Fitting a nanobody to a Paenibacillus deaminase

A tyrosine on one of the target's helices marks this site, with leucines, a phenylalanine and several charged side chains nearby. The target is a CMP/dCMP-type deaminase domain-containing protein from Paenibacillus, and the binder is a 126-residue nanobody. All structures and binding changes here are computed, not measured.

Target sequence: MSRHKKFIAFCLKKARKNRIDNYRLAATIIKGGRVIAVGVNSNKAGCLIDPLYENKGVHAELDALCKLSEKQIKGSIMYVAGWSKANNMITSKPCPKCQEYMKKFDLKAVYYSMPNGEYEELTI

Starting nanobody: QVQLVESGGGLVQAGDSLRLSCAASGRHFSMFTMGWFRQALGKEREFVAVIEQTGKTTYYTDSVKGRFTISRDNAKNTVYLQMNSLKPEDTAVYYCARQRDPLDDNLSEPSSYAYWGQGTQVTVSS

A model of the two together, with the target as the first chain:
């Protein structure tokens, strides 16, 4: 099993444990072969915990990134994975706004899950 | 709760320099764009400078380009505005602001900022 498939499978496990009544997404950030952050989507701000942001759900990608410094993010790899409400694996490609946000940091690569546990690399 | 506190304002002569500082409290400072805005007596608040999350990308209103430099220190939760070659037209209350939504790209609009400091007066005499 490739390293990317292993980390996608790990990310799928984290997403499954998310208790949101919606799509269940997770983002994991890897550096030096180790998981250094995990984020999940929520209907609340997650790690941002900001009253002005409270009525806008947070994406798993932002939830993971907000746990790290810029130095920790540099050169790291992000994996995104998720499940539909019906418990099917989905294509978990980051939305365009999350893609633009991620470009501001020096991530080495971003991968996202496909149905059946496969993955694709995000071109950013 | 996010609080922003500006300092470094004062009365100076045309041609002088000042450095403004903005200390931010609260979590996740490095997740947000920070900005400096100013408001002259009888005018609307206007964009001066903004700095994106990592400090690599900055934007300036035309009237301050080449004279003002925005910077940030994410380890100290602080944003700075170095103001050189000051002119009487720079006289205003200067406000530090933090972005509302980290995904918002309308960085020069005051409505894109949720938190504001109390302001610091800068007065430049001729």
């Amino acid at each position: 099993m490739s390293r990317h498939k292993k980390f996608i499978a790990f990310c799928l496990k984290k997403a499954r444990k998310n208790r949101i009544d919606n799509y269940r997404l997770a983002a994991t950030i890897i550096k030096g072969g180790r998981v250094i952050a995990v984020g999940v989507n929520s209907n609340k701000a997650g790690c941002l915990i900001d009253p002005l942001y409270e009525n806008k759900g947070v994406h798993a990608e932002l939830d993971a990134l907000c746990k790290l410094s810029e130095k920790q993010i540099k050169g790291s790899i992000m994996y995104v994975a998720g499940w539909s409400k019906a418990n099917n694996m989905i294509t978990s490609k980051p939305c365009p706004k999350c893609q633009e946000y991620m470009k501001k940091f020096d991530l080495k690569a971003v991968y996202y899950s496909m149905p059946n546990g496969e993955y694709e690399e995000l071109t950013i | 709760q996010v609080q922003l506190v500006e300092s470094g304002g004062g009365l100076v002569q045309a041609g002088d320099s000042l450095r403004l500082s903005c200390a931010a409290s609260g979590r996740h400072f490095s997740m947000f764009t920070m900005g400096w805005f100013r408001q002259a007596l009888g005018k609307e608040r206007e964009f001066v400078a903004v700095i994106e999350q990592t400090g690599k990308t900055t934007y300036y209103t035309d009237s301050v380009k080449g004279r003002f430099t925005i910077s940030r220190d994410n380890a100290k939760n602080t944003v700075y505005l170095q103001m050189n070659s000051l002119k009487p037209e720079d006289t205003a209350v200067y406000y530090c602001a933090r972005q509302r939504d980290p995904l918002d790209d309308n960085l020069s609009e005051p409505s894109s900022y949720a938190y504001w400091g109390q302001g610091t007066q800068v007065t430049v005499s001729s």

Numbering runs sequentially along each chain, without an antibody scheme. Each mutant is built on and compared with the template, the best design so far.

Will the target be bound less tightly after p.His28Asn + p.Ser30Phe? Result: No, more tightly, by prediction. In CDR1, Asn28 keeps histidine's hydrogen bond to the backbone of target Cys66 but lets go of Cys47 and Leu48. Binder Ser30 has no steady partner, whereas Phe30 lies against target Glu70, Ile73 and Phe105, plausibly burying nonpolar surface. Both replacements enter the template, their separate contributions unresolved.

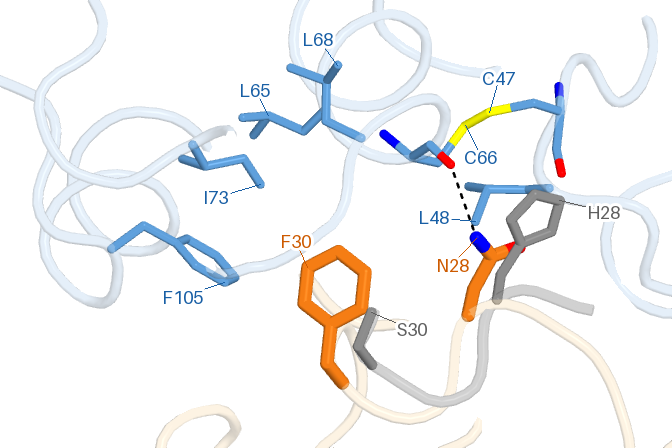
Replacements p.His28Asn + p.Ser30Phe, old side chains gray and new ones orange, with target Cys47, Cys66, Ile73 and Phe105 in blue. These views use one predicted model apiece and draw its polar contacts as dashes; a bond that most other predictions lack is treated as absent in the text.

What does p.Gln53Asp do to binding? Result: It greatly weakens predicted binding. Gln53 in CDR2 rests on target Tyr101 and Phe105 and hydrogen-bonds to Lys104. The mutant cannot be placed reliably, but a short, charged side chain may be costly to bury beside those rings.

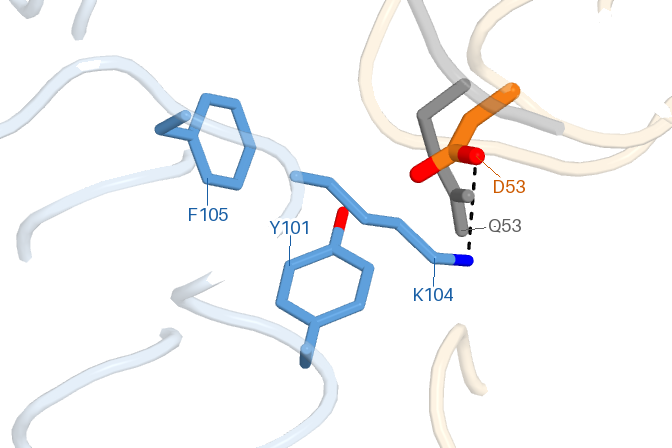
Replacement p.Gln53Asp beside target Tyr101, Lys104 and Phe105.

Does p.Asn28Thr + p.Arg100Met make the association less stable? Result: No, computed stability is about the same. Binder position 28 trades its hydrogen bond to target Cys66 for contact with Cys47. In CDR3, arginine's glancing touch on target Tyr53 gives way to methionine against target Leu52. The template stays.

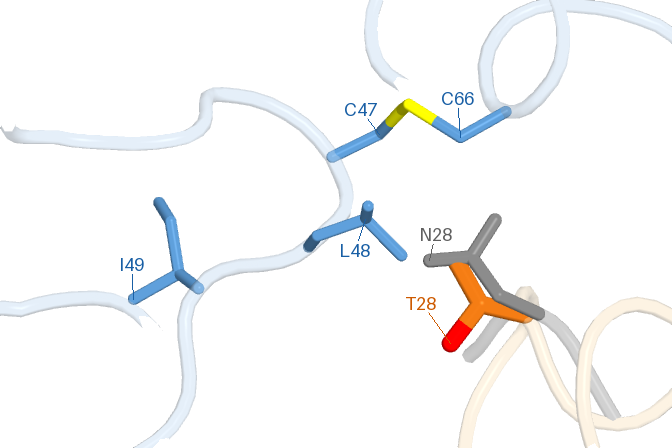
Replacement p.Asn28Thr near target Cys47, Leu48 and Cys66.

Is p.Ala114Pro + p.Tyr115Asn beneficial, detrimental or neutral? Result: Detrimental, as modelled. Pro114 in CDR3 sits more firmly against target Leu52, but Asn115 only grazes target Asp50, where tyrosine supplies a hydrogen bond and covers both target residues. Losing the ring or constraining the loop could each be responsible.

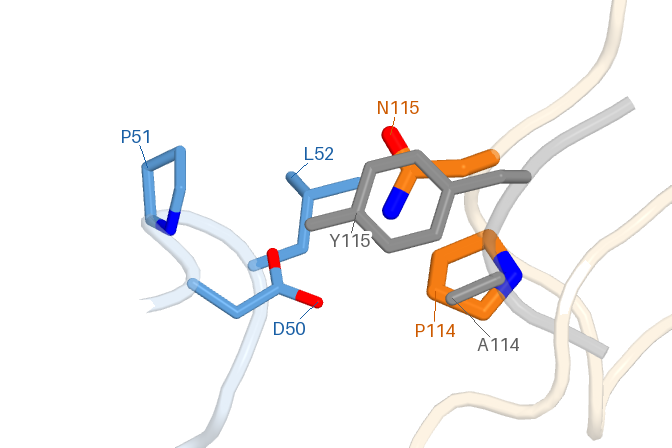
Replacements p.Ala114Pro + p.Tyr115Asn beside target Asp50, Pro51 and Leu52.

Could p.Pro102Val give the binder a tighter hold? Result: Yes, a tighter hold is predicted. Proline at this CDR3 position meets only target Tyr101, while valine also reaches Leu48 and Leu62, apparently filling the hydrophobic patch better. It joins the template despite lost CDR2 contacts with target Phe105 and Asp106.

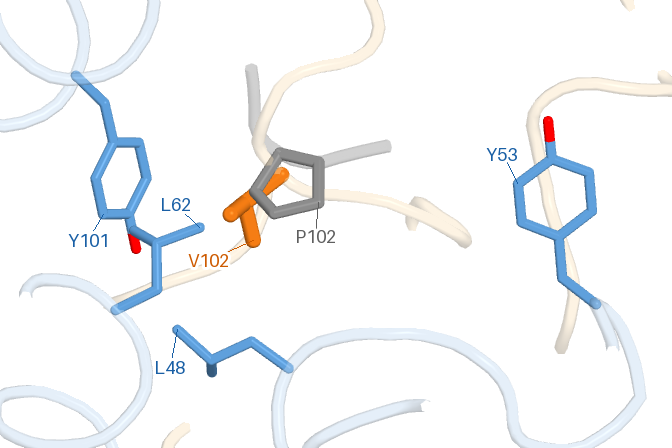
Replacement p.Pro102Val among target Leu48, Leu62 and Tyr101.

Will the target be bound less tightly after p.Phe30Ser? Result: Yes, far less tightly in the prediction. Without the ring that spans target Ser69, Glu70, Ile73 and Phe105, the binder has no dependable placement. This lone reversal singles out binder Phe30 as important, probably because serine is too small and polar to cover that surface.

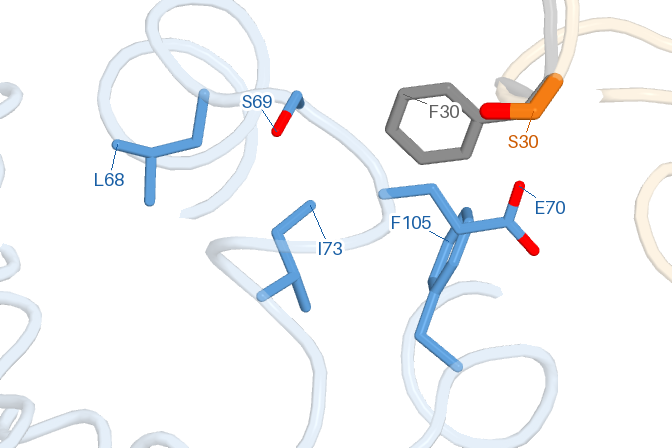
Replacement p.Phe30Ser, laid onto the template's pose, near target Glu70, Ile73 and Phe105.

What does p.Arg27Tyr + p.Phe32Arg + p.Glu52Asp do to binding? Result: It sharply weakens modelled binding. In the template, Arg27 has no steady contact, Phe32 leans on target Leu48, and Glu52 forms a salt bridge with target Lys104. The mutant's position is uncertain. A charge beside leucine or a shorter acid might hurt, but no replacement can be blamed alone.

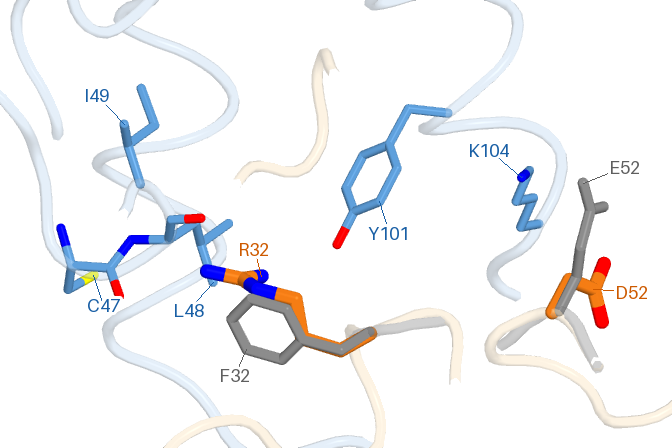
Replacements p.Phe32Arg + p.Glu52Asp, laid onto the template's pose, near target Leu48 and Lys104.

Does p.Glu52Arg + p.Arg100Ser make the association less stable? Result: Yes, it is predicted to be much less stable. Binder Arg52 puts a positive charge beside target Lys104, turning a salt bridge into likely repulsion. Binder position 100 also loses its packing and backbone hydrogen bond with target Asp50, with serine touching target Tyr53 instead. Both changes may contribute.

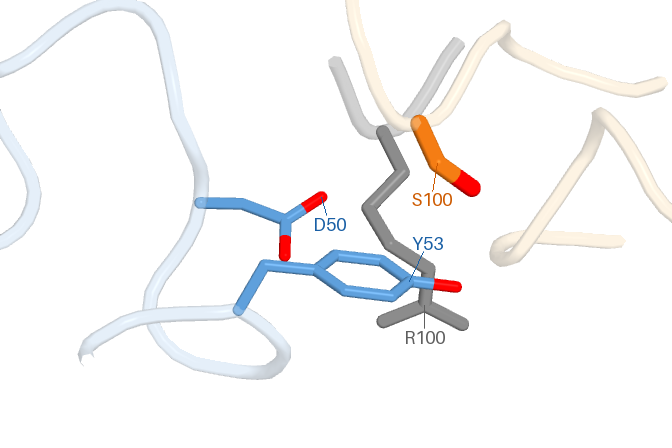
Replacement p.Arg100Ser beside target Asp50 and Tyr53.

Which label fits p.Ala114Ser: beneficial, detrimental or neutral? Result: Neutral, by prediction. Serine keeps alanine's contact with target Asp50 and adds a hydrogen bond, which perhaps only repays the bonds to water it displaces. The template keeps alanine.

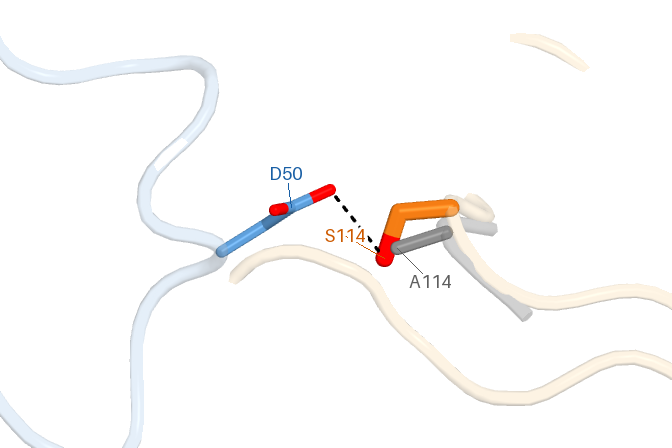
Replacement p.Ala114Ser beside target Asp50.

Could p.Gln53Pro tighten the binder's hold? Result: Yes, the computed hold is tighter. In this template glutamine touches only target Lys104, and proline adds Phe105. Binder Thr54 now meets target Glu70 and Phe105, and binder Lys56 regains its salt bridge to target Asp106. Proline may steady CDR2 in a suitable shape, and it is carried forward.

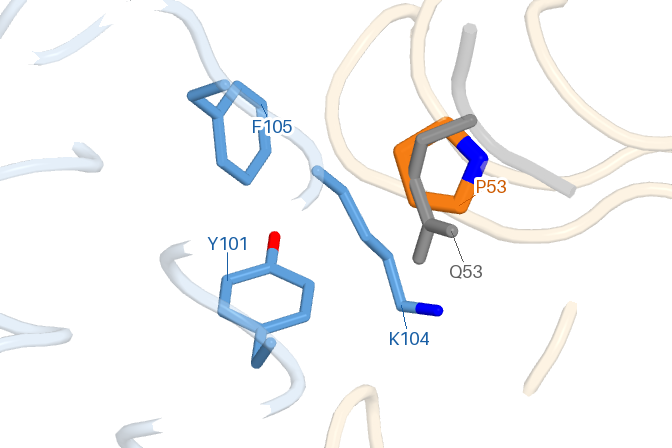
Replacement p.Gln53Pro near target Tyr101, Lys104 and Phe105.

Will the target be bound less tightly after p.Lys56Arg? Result: No, about equally tightly, as modelled. Either positive side chain at this CDR2 position pairs with target Asp106, suggesting that charge matters more than shape. The template is unchanged.

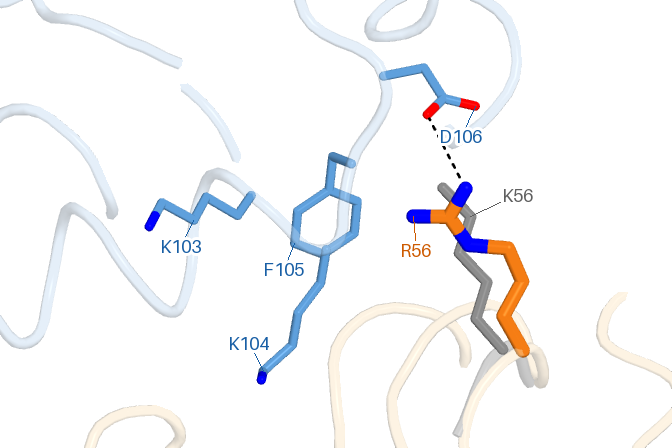
Replacement p.Lys56Arg near target Lys104 and Asp106.

What does p.Arg27Lys + p.Glu52Ser + p.Arg100Gly do to binding? Result: It severely weakens predicted binding. The template's Arg27 hydrogen-bonds to the backbone of target Cys66, while its Glu52 and Arg100 form salt bridges with target Lys104 and Asp50. No trustworthy arrangement emerges for the mutant. Removing two charge pairs is a plausible cause, though neither is tested alone.

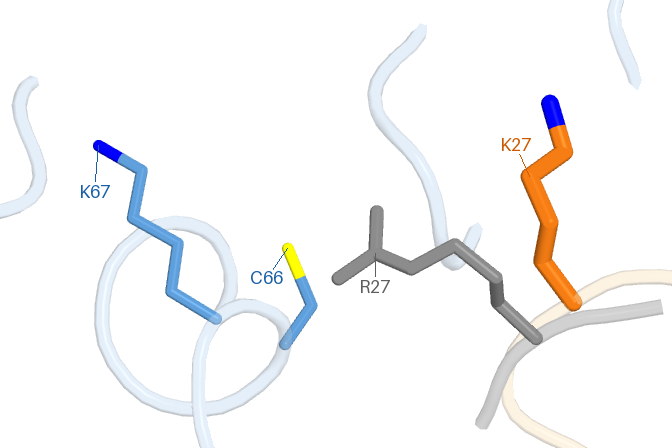
Replacement p.Arg27Lys, laid onto the template's pose, beside target Cys66 and Lys67.

Does p.Asn28His + p.Pro53Gln make the association less stable? Result: Yes, computed stability falls. Binder His28 matches asparagine's contacts with target Cys66, and binder Gln53 even adds target Tyr101. However, binder Met31 and Thr54 both lose target Phe105, and Thr54 also leaves target Glu70. This fits the earlier benefit of proline alone, although histidine may play a part.

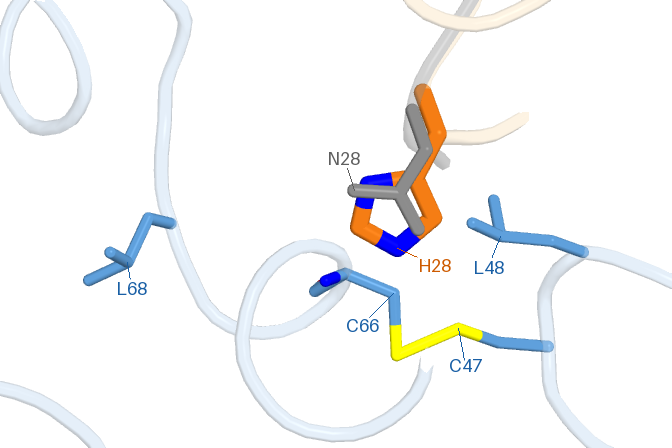
Replacement p.Asn28His near target Cys47, Leu48 and Cys66.

Is p.Leu103Trp beneficial, detrimental or neutral? Result: Strongly detrimental in the prediction. Leu103 in CDR3 nests among target His59, Leu62, Lys97, Cys98 and Tyr101. Tryptophan gains target Ile49 but loses Tyr101, and binder Val102 comes away from target Leu62. The larger ring seems to disturb a pocket that leucine already fits.

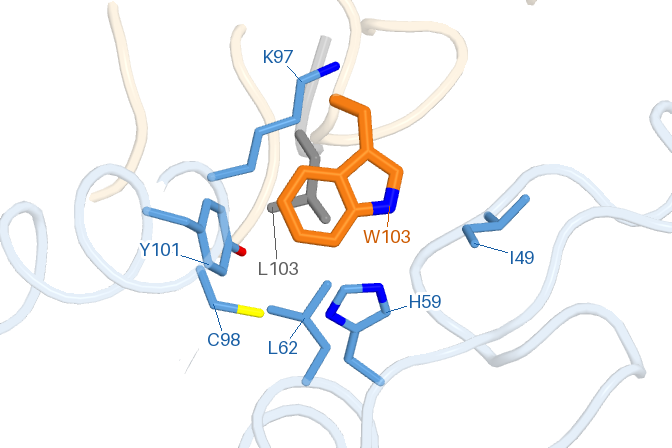
Replacement p.Leu103Trp among target Ile49, His59, Leu62, Cys98 and Tyr101.

Could p.Thr54Ile + p.Lys56Arg + p.Ala114Gly give a tighter hold? Result: Yes, a tighter hold is expected. Binder Ile54 offers a more hydrophobic surface to threonine's partners, target Glu70 and Phe105. Binder Arg56 keeps the salt bridge to target Asp106 and adds a hydrogen bond to the Lys104 backbone, while binder Gly114 nearly gives up target Asp50. A few contacts elsewhere lapse, including binder Pro53 with target Phe105. Arginine alone is neutral, so isoleucine is a tempting explanation, but it is not isolated. All three enter the template.

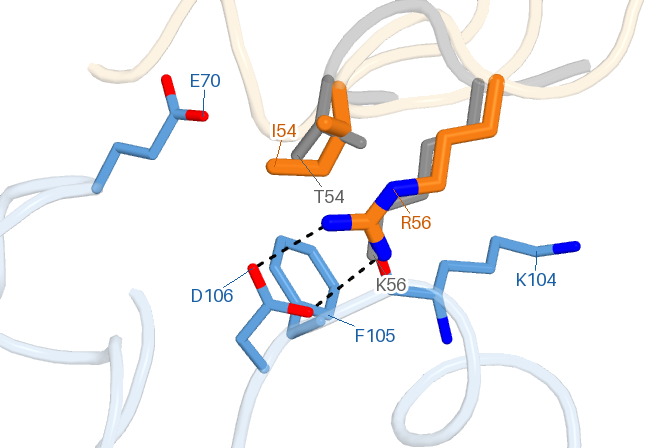
Replacements p.Thr54Ile + p.Lys56Arg near target Glu70, Lys104, Phe105 and Asp106.

What does p.Arg56Thr + p.Gly114Gln do to binding? Result: It weakens computed binding. Binder Thr56 retains neither of arginine's links to target Lys104 and Asp106. Binder Gln114 gains packing and a hydrogen bond at target Asp50, which apparently cannot compensate.

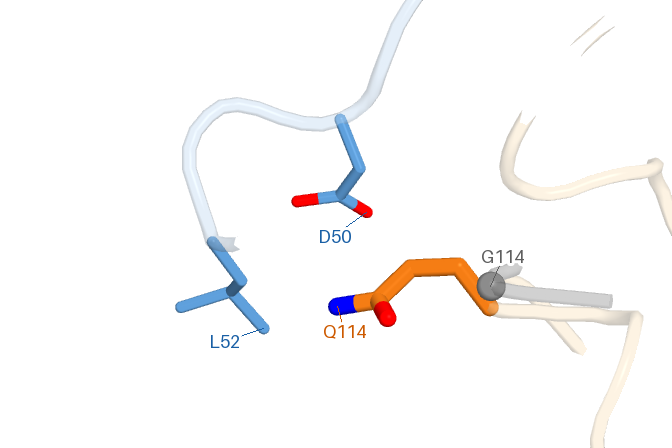
Replacement p.Gly114Gln beside target Asp50 and Leu52.

Does p.Phe32Met + p.Pro53Lys + p.Asp105Pro make the association less stable? Result: Yes, far less stable by prediction. In the template, Phe32 meets target Leu48, Pro53 meets target Lys104, and Asp105 in CDR3 brushes target Lys97. The mutant has no reliable placement, so its contacts cannot explain the drop. Lysine facing lysine is one possibility among several.

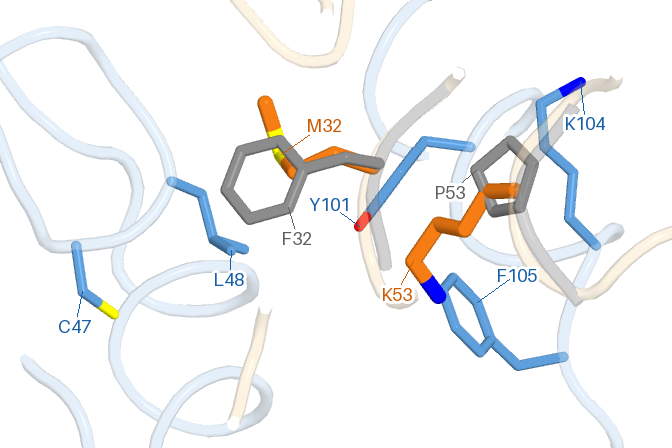
Replacements p.Phe32Met + p.Pro53Lys, laid onto the template's pose, near target Leu48, Lys104 and Phe105.

The best design overall carries p.His28Asn + p.Ser30Phe + p.Gln53Pro + p.Thr54Ile + p.Lys56Arg + p.Pro102Val + p.Ala114Gly. Its interface is modelled with confidence, and its predicted binding is far better than the starting nanobody's.

Final sequence: QVQLVESGGGLVQAGDSLRLSCAASGRNFFMFTMGWFRQALGKEREFVAVIEPIGRTTYYTDSVKGRFTISRDNAKNTVYLQMNSLKPEDTAVYYCARQRDVLDDNLSEPSSYGYWGQGTQVTVSS

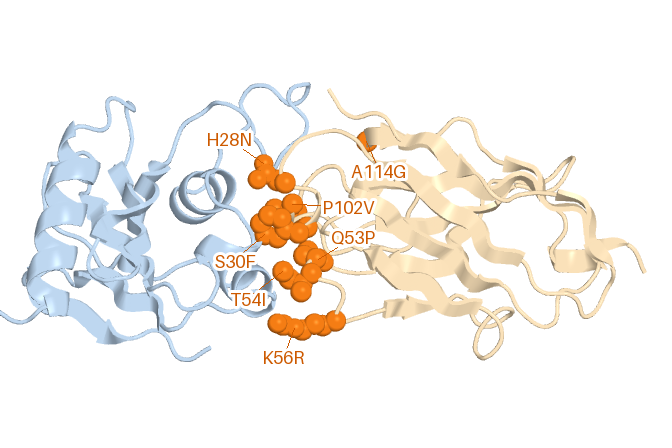
The whole final complex, with the target pale blue, the binder pale orange and side chains that differ from the start as orange spheres.

Against this target, the predictions favor well-fitted hydrophobic side chains. On the binder, that means phenylalanine at 30 against target Ile73 and Phe105, valine at 102 among target Leu48, Leu62 and Tyr101, and leucine at 103 in the adjoining pocket. Proline suits binder position 53. Binder Met31, Phe32 and Ile54 extend the packing, though none is tested alone.

Around that core, the favored designs pair binder Glu52 with target Lys104, place lysine or arginine at 56 against target Asp106, and keep binder Arg100 near target Asp50. The predictions argue against serine at binder position 30, aspartate at 53, tryptophan at 103, and combinations that remove or reverse those charges. An extra hydrogen bond from binder position 114 brings no evident reward.